Researcher: The target is an acyl carrier protein from Streptomycetaceae.

Target sequence: MNIKSRLEKIWAAHLECEDDFQSSDFFDCGGTSVTAVHLAADIQEEFGVEIDALEVVTHGDFLLLVNLIAERVAADSEGGH

Starting antibody Fv, numbered sequentially along each chain: VH: EVKLVESEGGLVQPGSSMKFSCTASGFTFSRYGYAWVRQVPGKGLEWVANIENHRGRTDYLDSLKSRFIISRDNAKNILYLQMSSLKSEDTATYYCARYDPFTNVLYWGQGTTLTVSS VL: DIVMTQSQKFMSTSVGDRVSVTCKASQNVRDDVAWYQQKPGQSPKALIYSATNRVSGVPDRFTGSGSGTDFTLTINNVQSEDLAYFCQQSYTDKITFGGGTKLEIK

Predicted structure:
């Protein structure tokens, strides 16, 4: 159930981050449009939610992306898609 | 107010089956993941199982995986734990608990006691 | 499995004292540690999340510190009701708890 630690693994697989990546930003970790597509795909597979590359970019702060995922999982569970 | 209430516990014989329910109120049940955690008298806490709010994915303590089933009924706001082939080492207080989606902190019910004794 | 070790099972103290409860993880768990208080006959109540943050409504006499493998709960102004404290890691989906530390109030 830990979205933060699951996203950490996905994040580390696609991005080059300093040790304190939880306070880091997608672009500062070397993120690109291609990386955003791959990250979004892995997030969709891991969490079963709809999140696209644009949303990864606009929620590029790691903890902001954690919060977005948590909200999408909660919304989908209420009878969403 | 957030409230989780476990069903009545009991005394059962080894090999028996039992099912706990946990009734939730004061929040939207379907938005959360849940766990069962048990506490043996005088010993520590042991995570038993959890169930995700999304897709209903489950995970179990490896030693319990063949005997325990966690499930949820979002329409009734009830979490369940089905326990089969009970052993004396399953004697414990069982808590249902709700995960906070942002902090991962558990919010606990009041607990219910299972005693497995011949 | 990640083992959470609370090396002191019992600590003697007095009302008003400052006490530090320690917890060591068998591997790096980042800051994914929570602390719980359990009073006799009651279920655990969350005090600290993410190693250092107080849960809403928790008095500021409770302070969490540490990261990685070494974590501390500091309790200022110990009260007669403060009995048992457990750490928990949530870094993995198979969460684990420390064995607990019981305060013996003199």
């Amino acid at each position: 159930m830990n979205i933060k630690s699951r996203l950490e693994k996905i994040w580390a697989a696609h991005l080059e981050c300093e040790d304190d990546f939880q306070s880091s930003d997608f672009f500062d970790c070397g993120g690109t449009s291609v990386t955003a597509v791959h990250l979004a795909a892995d997030i969709q597979e891991e969490f079963g939610v709809e999140i696209d590359a644009l949303e990864v970019v606009t929620h590029g702060d790691f903890l902001l992306l954690v919060n977005l995922i948590a909200e999408r999982v909660a919304a989908d569970s209420e009878g969403g898609h | 107010e957030v409230k989780l209430v476990e069903s009545e516990g009991g005394l059962v014989q080894p090999g028996s089956s039992m099912k706990f329910s946990c009734t939730a109120s004061g929040f939207t049940f379907s938005r959360y993941g849940y766990a069962w955690v048990r506490q043996v008298p005088g010993k520590g806490l042991e995570w038993v199982a959890n169930i995700e709010n999304h897709r209903g994915r489950t995970d179990y303590l490896d030693s319990l995986k063949s005997r325990f089933i966690i499930s949820r009924d979002n329409a009734k706001n009830i979490l369940y734990l089905q326990m089969s082939s009970l052993k004396s080492e399953d004697t414990a207080t069982y808590y249902c608990a709700r995960y906070d989606p942002f902090t991962n902190v558990l919010y606990w019910g009041q607990g219910t006691t299972l005693t497995v004794s011949s | 499995d990640i083992v959470m070790t609370q090396s002191q099972k019992f600590m003697s103290t007095s009302v008003g004292d400052r006490v530090s409860v320690t917890c060591k993880a068998s591997q790096n768990v980042r800051d994914d540690v929570a602390w719980y208080q359990q009073k006799p006959g009651q279920s655990p109540k969350a005090l600290i999340y993410s190693a250092t943050n107080r849960v809403s409504g928790v008095p500021d006499r409770f302070t969490g510190s540490g990261s990685g493998t070494d974590f501390t709960l500091t309790i200022n102004n110990v009260q007669s009701e403060d009995l048992a404290y457990f750490c928990q890691q949530s870094y993995t989906d198979k969460i684990t708890f420390g064995g607990g530390t019981k305060l013996e109030i003199k």

Modeller: All structures and binding effects here are computed and would need confirming by experiment.

Researcher: Does VL tyrosine 91 to phenylalanine help or hurt?

Modeller: It is predicted to hurt badly. Tyr91, in CDR-L3, rests against target Ser5 and hydrogen-bonds to it through its backbone. With phenylalanine, no reliable pose emerges. Only a hydroxyl is removed, and these contacts don't explain the loss.

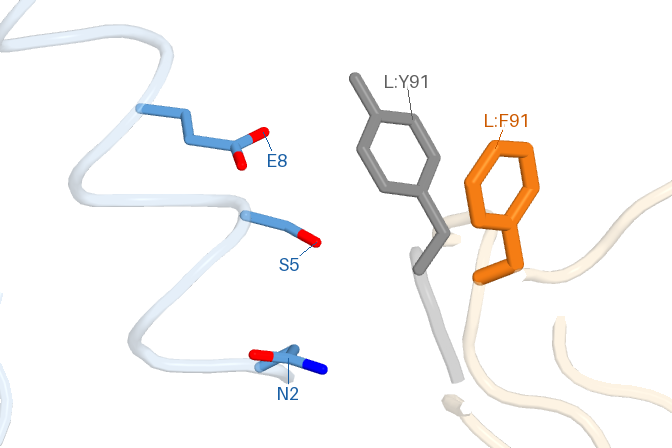
VL tyrosine 91 to phenylalanine, old side chain gray and new orange, with target Asn2, Ser5 and Glu8 in blue. Each close-up shows one of several predicted models, with close polar atoms joined by dashes; the text counts only contacts that most of the models share.

Researcher: Does VH proline 101 to tyrosine make the association less stable?

Modeller: No, the modelled association becomes far more stable. In CDR-H3, proline only grazes target Ile3 and Ala70, whereas tyrosine lies against Ile3 and Val73, probably covering a hydrophobic patch. VH Asn53 gains a hydrogen bond to Val73's backbone and VH Arg57 a salt bridge to target Glu46, though contacts with target Glu78 disappear. This becomes the running best.

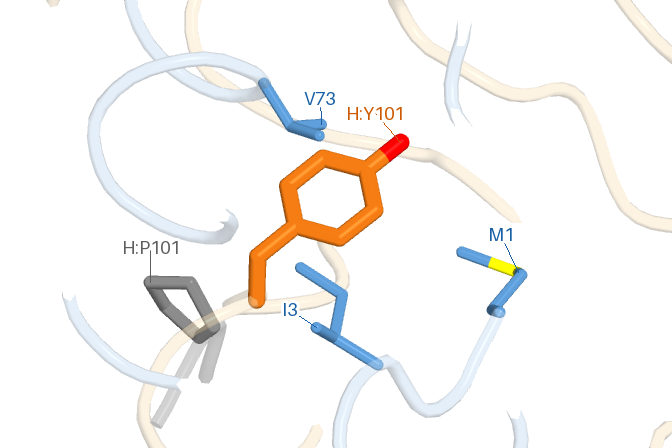
VH proline 101 to tyrosine, with target Met1, Ile3 and Val73.

Researcher: Would you expect VH threonine 103 to isoleucine, with VL serine 90 to threonine, to help engagement?

Modeller: No, predicted engagement seems unaffected, so neither stays. Position 103 has no lasting target contact either way, and VL 90 keeps its backbone hydrogen bond to target Asn2.

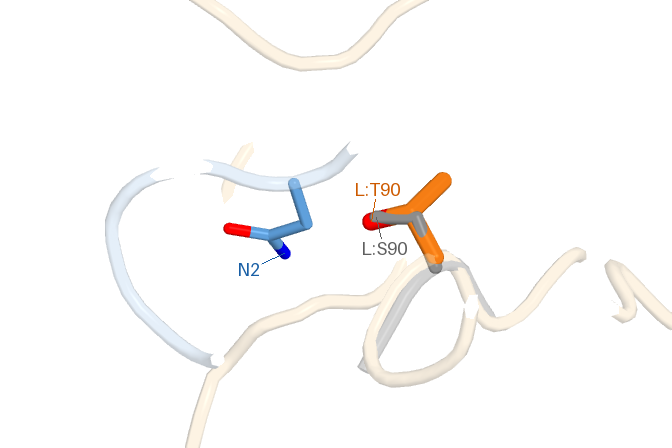
VL serine 90 to threonine, with target Asn2.

Researcher: How should VH serine 30 to leucine, plus VH arginine 55 to glycine, rank against the running best?

Modeller: About level in predicted binding, and neither is kept. Serine brushes target Ala74, leucine meets target Ser77, and position 55 stays clear. The salt bridge from VH Arg31 to target Glu71 goes, perhaps offsetting any gain.

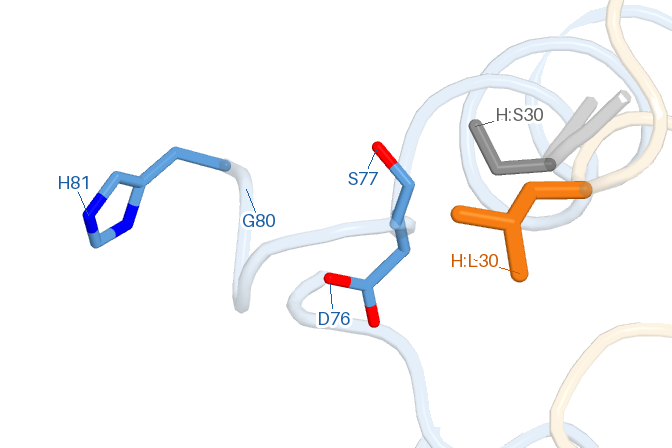
VH serine 30 to leucine, with target Asp76 and Ser77.

Researcher: Do VH glycine 33 to alanine and VH arginine 55 to histidine strengthen the hold?

Modeller: Yes, computed binding strengthens, and both join the running best. Glycine hardly reaches target Met1, but alanine nestles against it, as does framework VH Trp47 now. His55 only skims target Gly48. Enclosing the hydrophobic methionine may be the benefit, though neither substitution is tested alone.

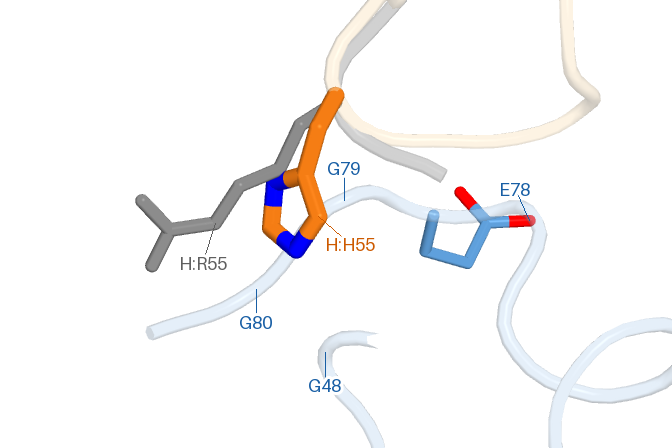
VH arginine 55 to histidine, with target Gly48, Glu78 and Gly79.

Researcher: Assess VH tyrosine 34 to methionine, VH glycine 56 to aspartate, VL serine 50 to tyrosine and VL serine 90 to aspartate together.

Modeller: They are predicted to gain affinity, and all four carry forward. Neither VH position makes steady contact. In CDR-L2, Tyr50 leans on target Lys4, which serine scarcely reaches. Asp90 keeps the backbone bond to target Asn2 and adds packing there. Those closer fits may outweigh a lost salt bridge between VH Glu52 and target Arg6.

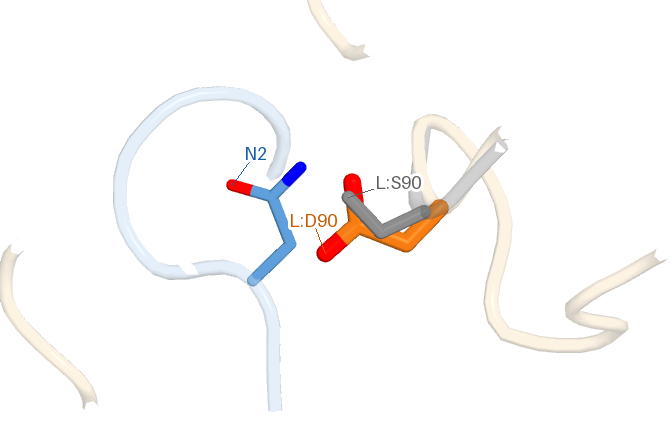
VL serine 90 to aspartate, with target Asn2.

Researcher: Take VH alanine 33 to glycine, VH histidine 55 to arginine, VH tyrosine 101 to proline and VL tyrosine 50 to serine. Help or hurt?

Modeller: They hurt greatly in the prediction and are dropped. Gly33 loses target Met1, and Pro101 gives up the snug contact with target Ile3 and Val73. Arg55 hydrogen-bonds to target Glu45's backbone and Ser50 to target Lys4, but these polar gains apparently cannot replace the packing.

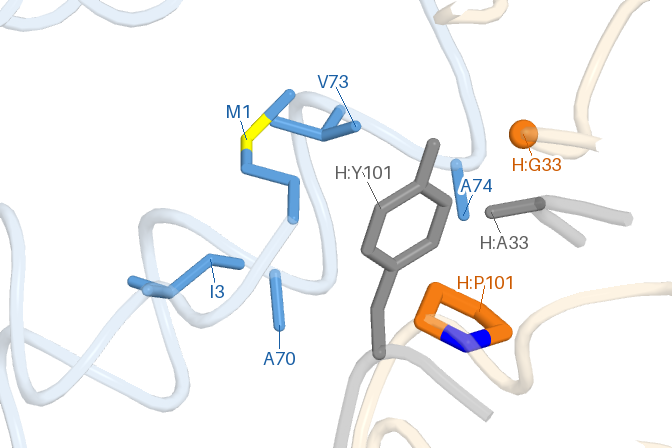
VH tyrosine 101 to proline and alanine 33 to glycine, with target Met1, Ile3 and Val73.

Researcher: Does VL tyrosine 91 to leucine destabilize the association?

Modeller: Yes, it is computed to be less stable, so tyrosine stays. In the running best, Tyr91 touches target Ser5 and Glu8 and hydrogen-bonds to both. Leucine keeps only the backbone bond to Ser5. Given the phenylalanine result, the hydroxyl-bearing ring seems to matter.

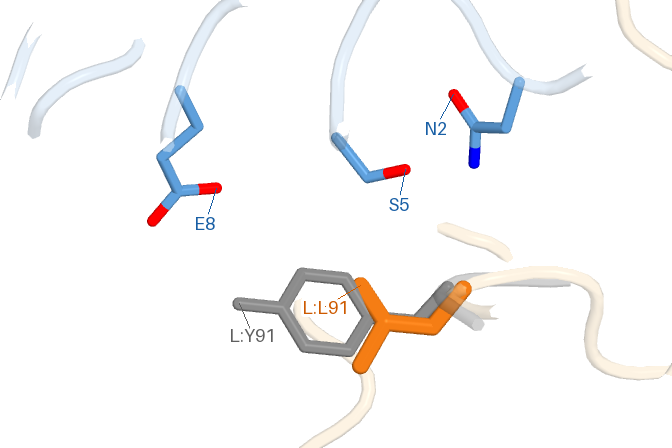
VL tyrosine 91 to leucine, with target Asn2, Ser5 and Glu8.

Researcher: In VH, should arginine 31 to phenylalanine, glutamate 52 to phenylalanine, arginine 57 to aspartate and tyrosine 99 to glutamine help engagement?

Modeller: No, they are expected to hinder it severely, leaving no dependable pose, and are discarded. Beforehand, Arg31 contacts target Ala74, Glu52 and Tyr99 flank target Met1, and Arg57 pairs with target Glu46. Aspartate might repel that glutamate, but no single substitution can be blamed.

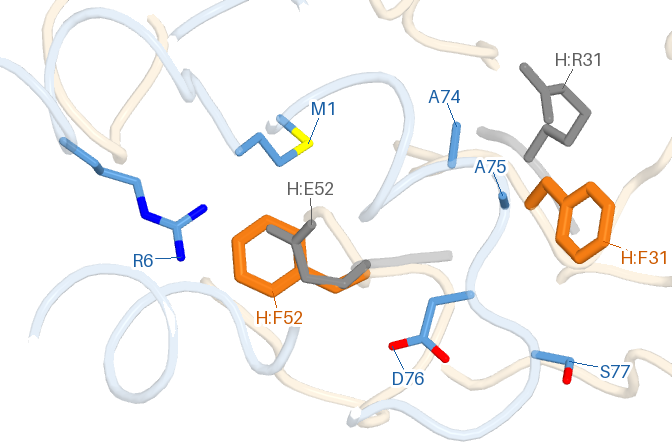
VH arginine 31 and glutamate 52, each to phenylalanine, overlaid on the earlier pose with target Met1, Arg6 and Ala74.

Researcher: Where does VH alanine 33 to aspartate, with VH phenylalanine 102 to tyrosine, rank?

Modeller: Far below the running best in predicted binding, with no trustworthy placement. Ala33 adjoins target Met1, and Phe102 lies along a target helix at Asn67, Ala70 and Glu71. Both substitutions add polarity at packed sites, so either could be responsible.

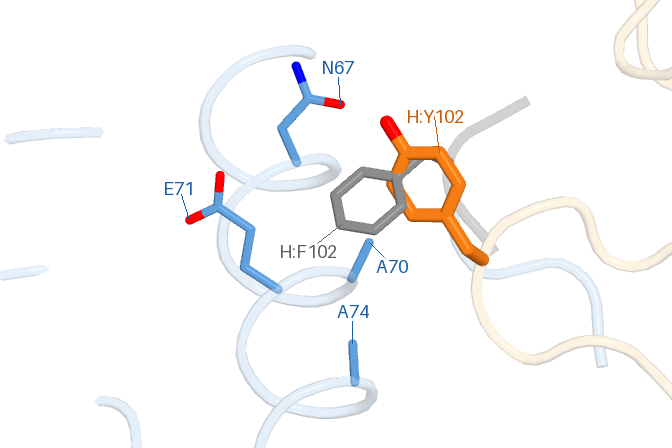
VH phenylalanine 102 to tyrosine, with target Asn67, Ala70 and Glu71.

Researcher: Does VH histidine 54 to arginine strengthen the hold?

Modeller: No, modelled binding stays roughly where it is, and histidine remains. In CDR-H2, it touches target Asp76 and Ser77 and hydrogen-bonds to Asp76's backbone. Arginine instead meets Ser77 and Gly79, suggesting the target's tail accommodates either.

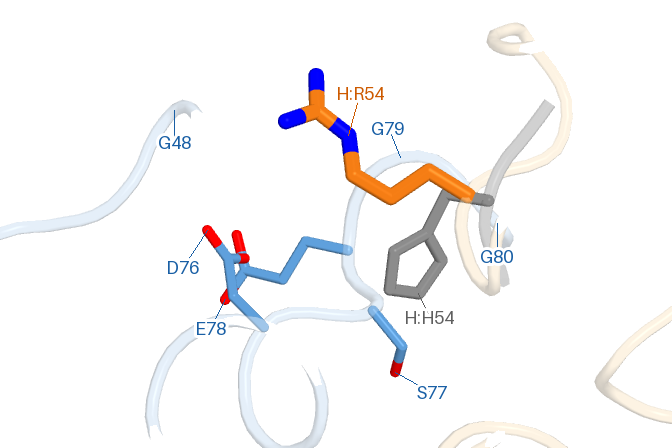
VH histidine 54 to arginine, with target Asp76, Ser77 and Gly79.

Researcher: Assess affinity with VH glutamate 52 to valine, VH histidine 54 to leucine, VH asparagine 104 to serine and VL tyrosine 91 to serine.

Modeller: The prediction is a loss, so none is kept. Val52 loses the packing and hydrogen bond with target Met1, while Ser91 loses target Glu8 and only brushes Ser5. Leu54 trades target Asp76 for Gly79, and position 104 stays marginal. The pose shifts, and VH Ala33 and Trp47 also leave Met1, plausibly loosening an anchor.

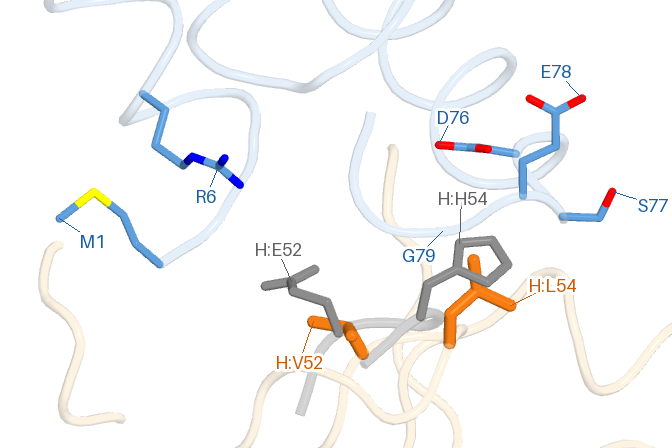
VH histidine 54 to leucine and glutamate 52 to valine, with target Met1, Asp76 and Ser77.

Researcher: Do VH tyrosine 101 to leucine and VL isoleucine 95 to leucine help or hurt?

Modeller: They are expected to hurt considerably, and neither stays. Leu101 sits against target Ala70 and Ala74 rather than Ile3 and Val73, and VL 95 loses its faint touch on target Met1. The binder shifts, bringing VL Asp31 near the like-charged target Glu8. Hydrophobicity alone may not suffice at 101, although the VL substitution could contribute.

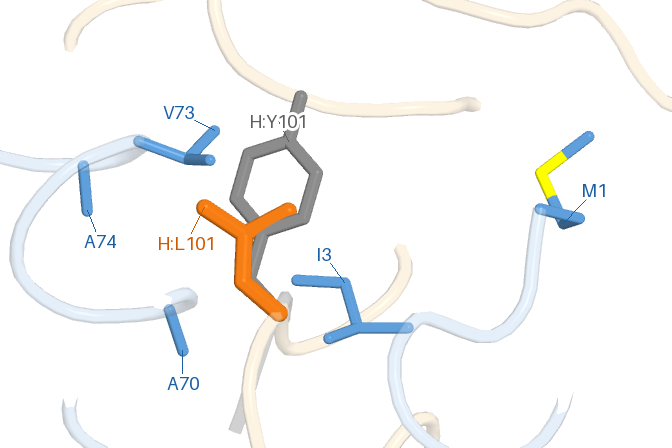
VH tyrosine 101 to leucine, with target Ile3, Ala70, Val73 and Ala74.

Researcher: Do VL arginine 30 to lysine and VL aspartate 93 to isoleucine make the association less stable?

Modeller: Yes, computed stability falls, so both are dropped. Lysine preserves the salt bridge to target Glu8, and position 93 has no persistent contact either way. The cost may be indirect: VL Asp90 and Tyr91 lose packing against target Asn2 and Glu8, respectively.

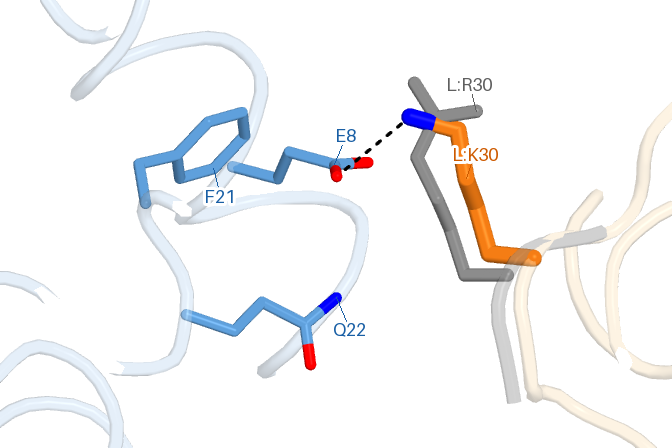
VL arginine 30 to lysine, with target Glu8, Phe21 and Gln22.

Researcher: Would you expect VH asparagine 53 to methionine, with VL aspartate 32 to tyrosine, to help engagement?

Modeller: No, they are predicted to hinder it sharply, and no convincing pose forms. Asn53 hydrogen-bonds to target Val73's backbone, while Asp32 bonds to target Asn2 and pairs with Lys4's charge. Methionine lacks the amide and tyrosine the charge, so either could matter.

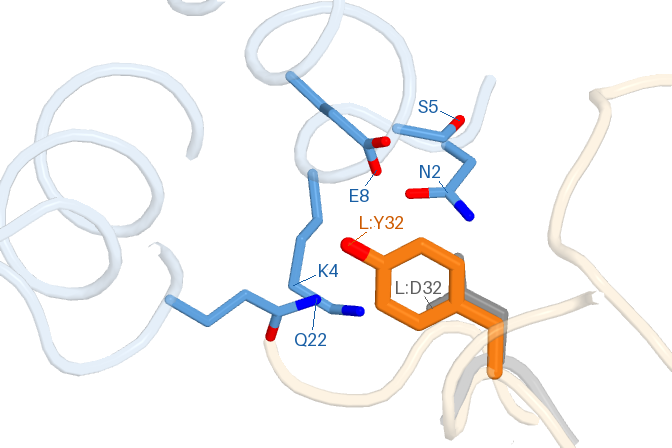
VL aspartate 32 to tyrosine, overlaid on the earlier pose with target Asn2 and Lys4.

Researcher: Which design is best overall?

Modeller: The one from step six, carrying VH Ala33, Met34, His55, Asp56 and Tyr101, with VL Tyr50 and Asp90. Its predicted binding is far better than the start's, and its interface is confidently modelled.

Final sequence: VH: EVKLVESEGGLVQPGSSMKFSCTASGFTFSRYAMAWVRQVPGKGLEWVANIENHHDRTDYLDSLKSRFIISRDNAKNILYLQMSSLKSEDTATYYCARYDYFTNVLYWGQGTTLTVSS VL: DIVMTQSQKFMSTSVGDRVSVTCKASQNVRDDVAWYQQKPGQSPKALIYYATNRVSGVPDRFTGSGSGTDFTLTINNVQSEDLAYFCQQDYTDKITFGGGTKLEIK

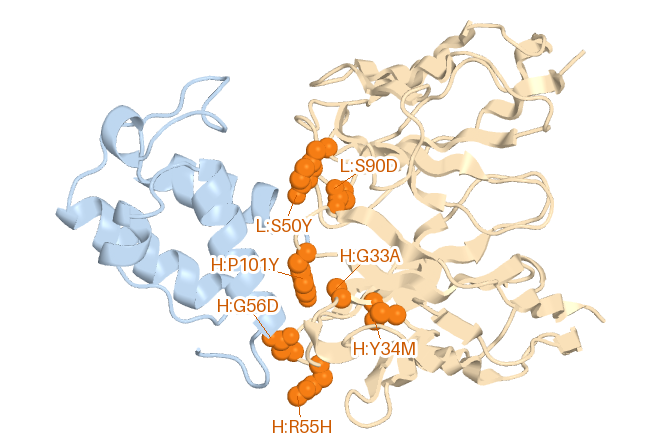
The final complex, target pale blue and binder pale orange, with side chains that differ from the start as orange spheres.

Researcher: What does this target want from a binder?

Modeller: The predictions favor tyrosine at VH 101 against target Ile3 and Val73, and at VL 91 beside target Ser5 and Glu8. Single substitutions support both.

The rest is inferred from contacts and grouped substitutions. Target Met1 suits an enclosure of VH Ala33, Trp47, Asn50, Glu52 and Tyr99. VH Phe102 supplies a nonpolar ring along the helix, and VH Asn53 a hydrogen-bond donor. Charges should be complementary: VL Asp31 and Asp32 at target Lys4, VL Arg30 at target Glu8, and VH Arg57 at target Glu46. VL Tyr50 and Asp90 add close packing at target Lys4 and Asn2.

Avoid replacing the tyrosines at VH 101 and VL 91, opening or adding charge to the Met1 enclosure, or trading packing for peripheral hydrogen bonds.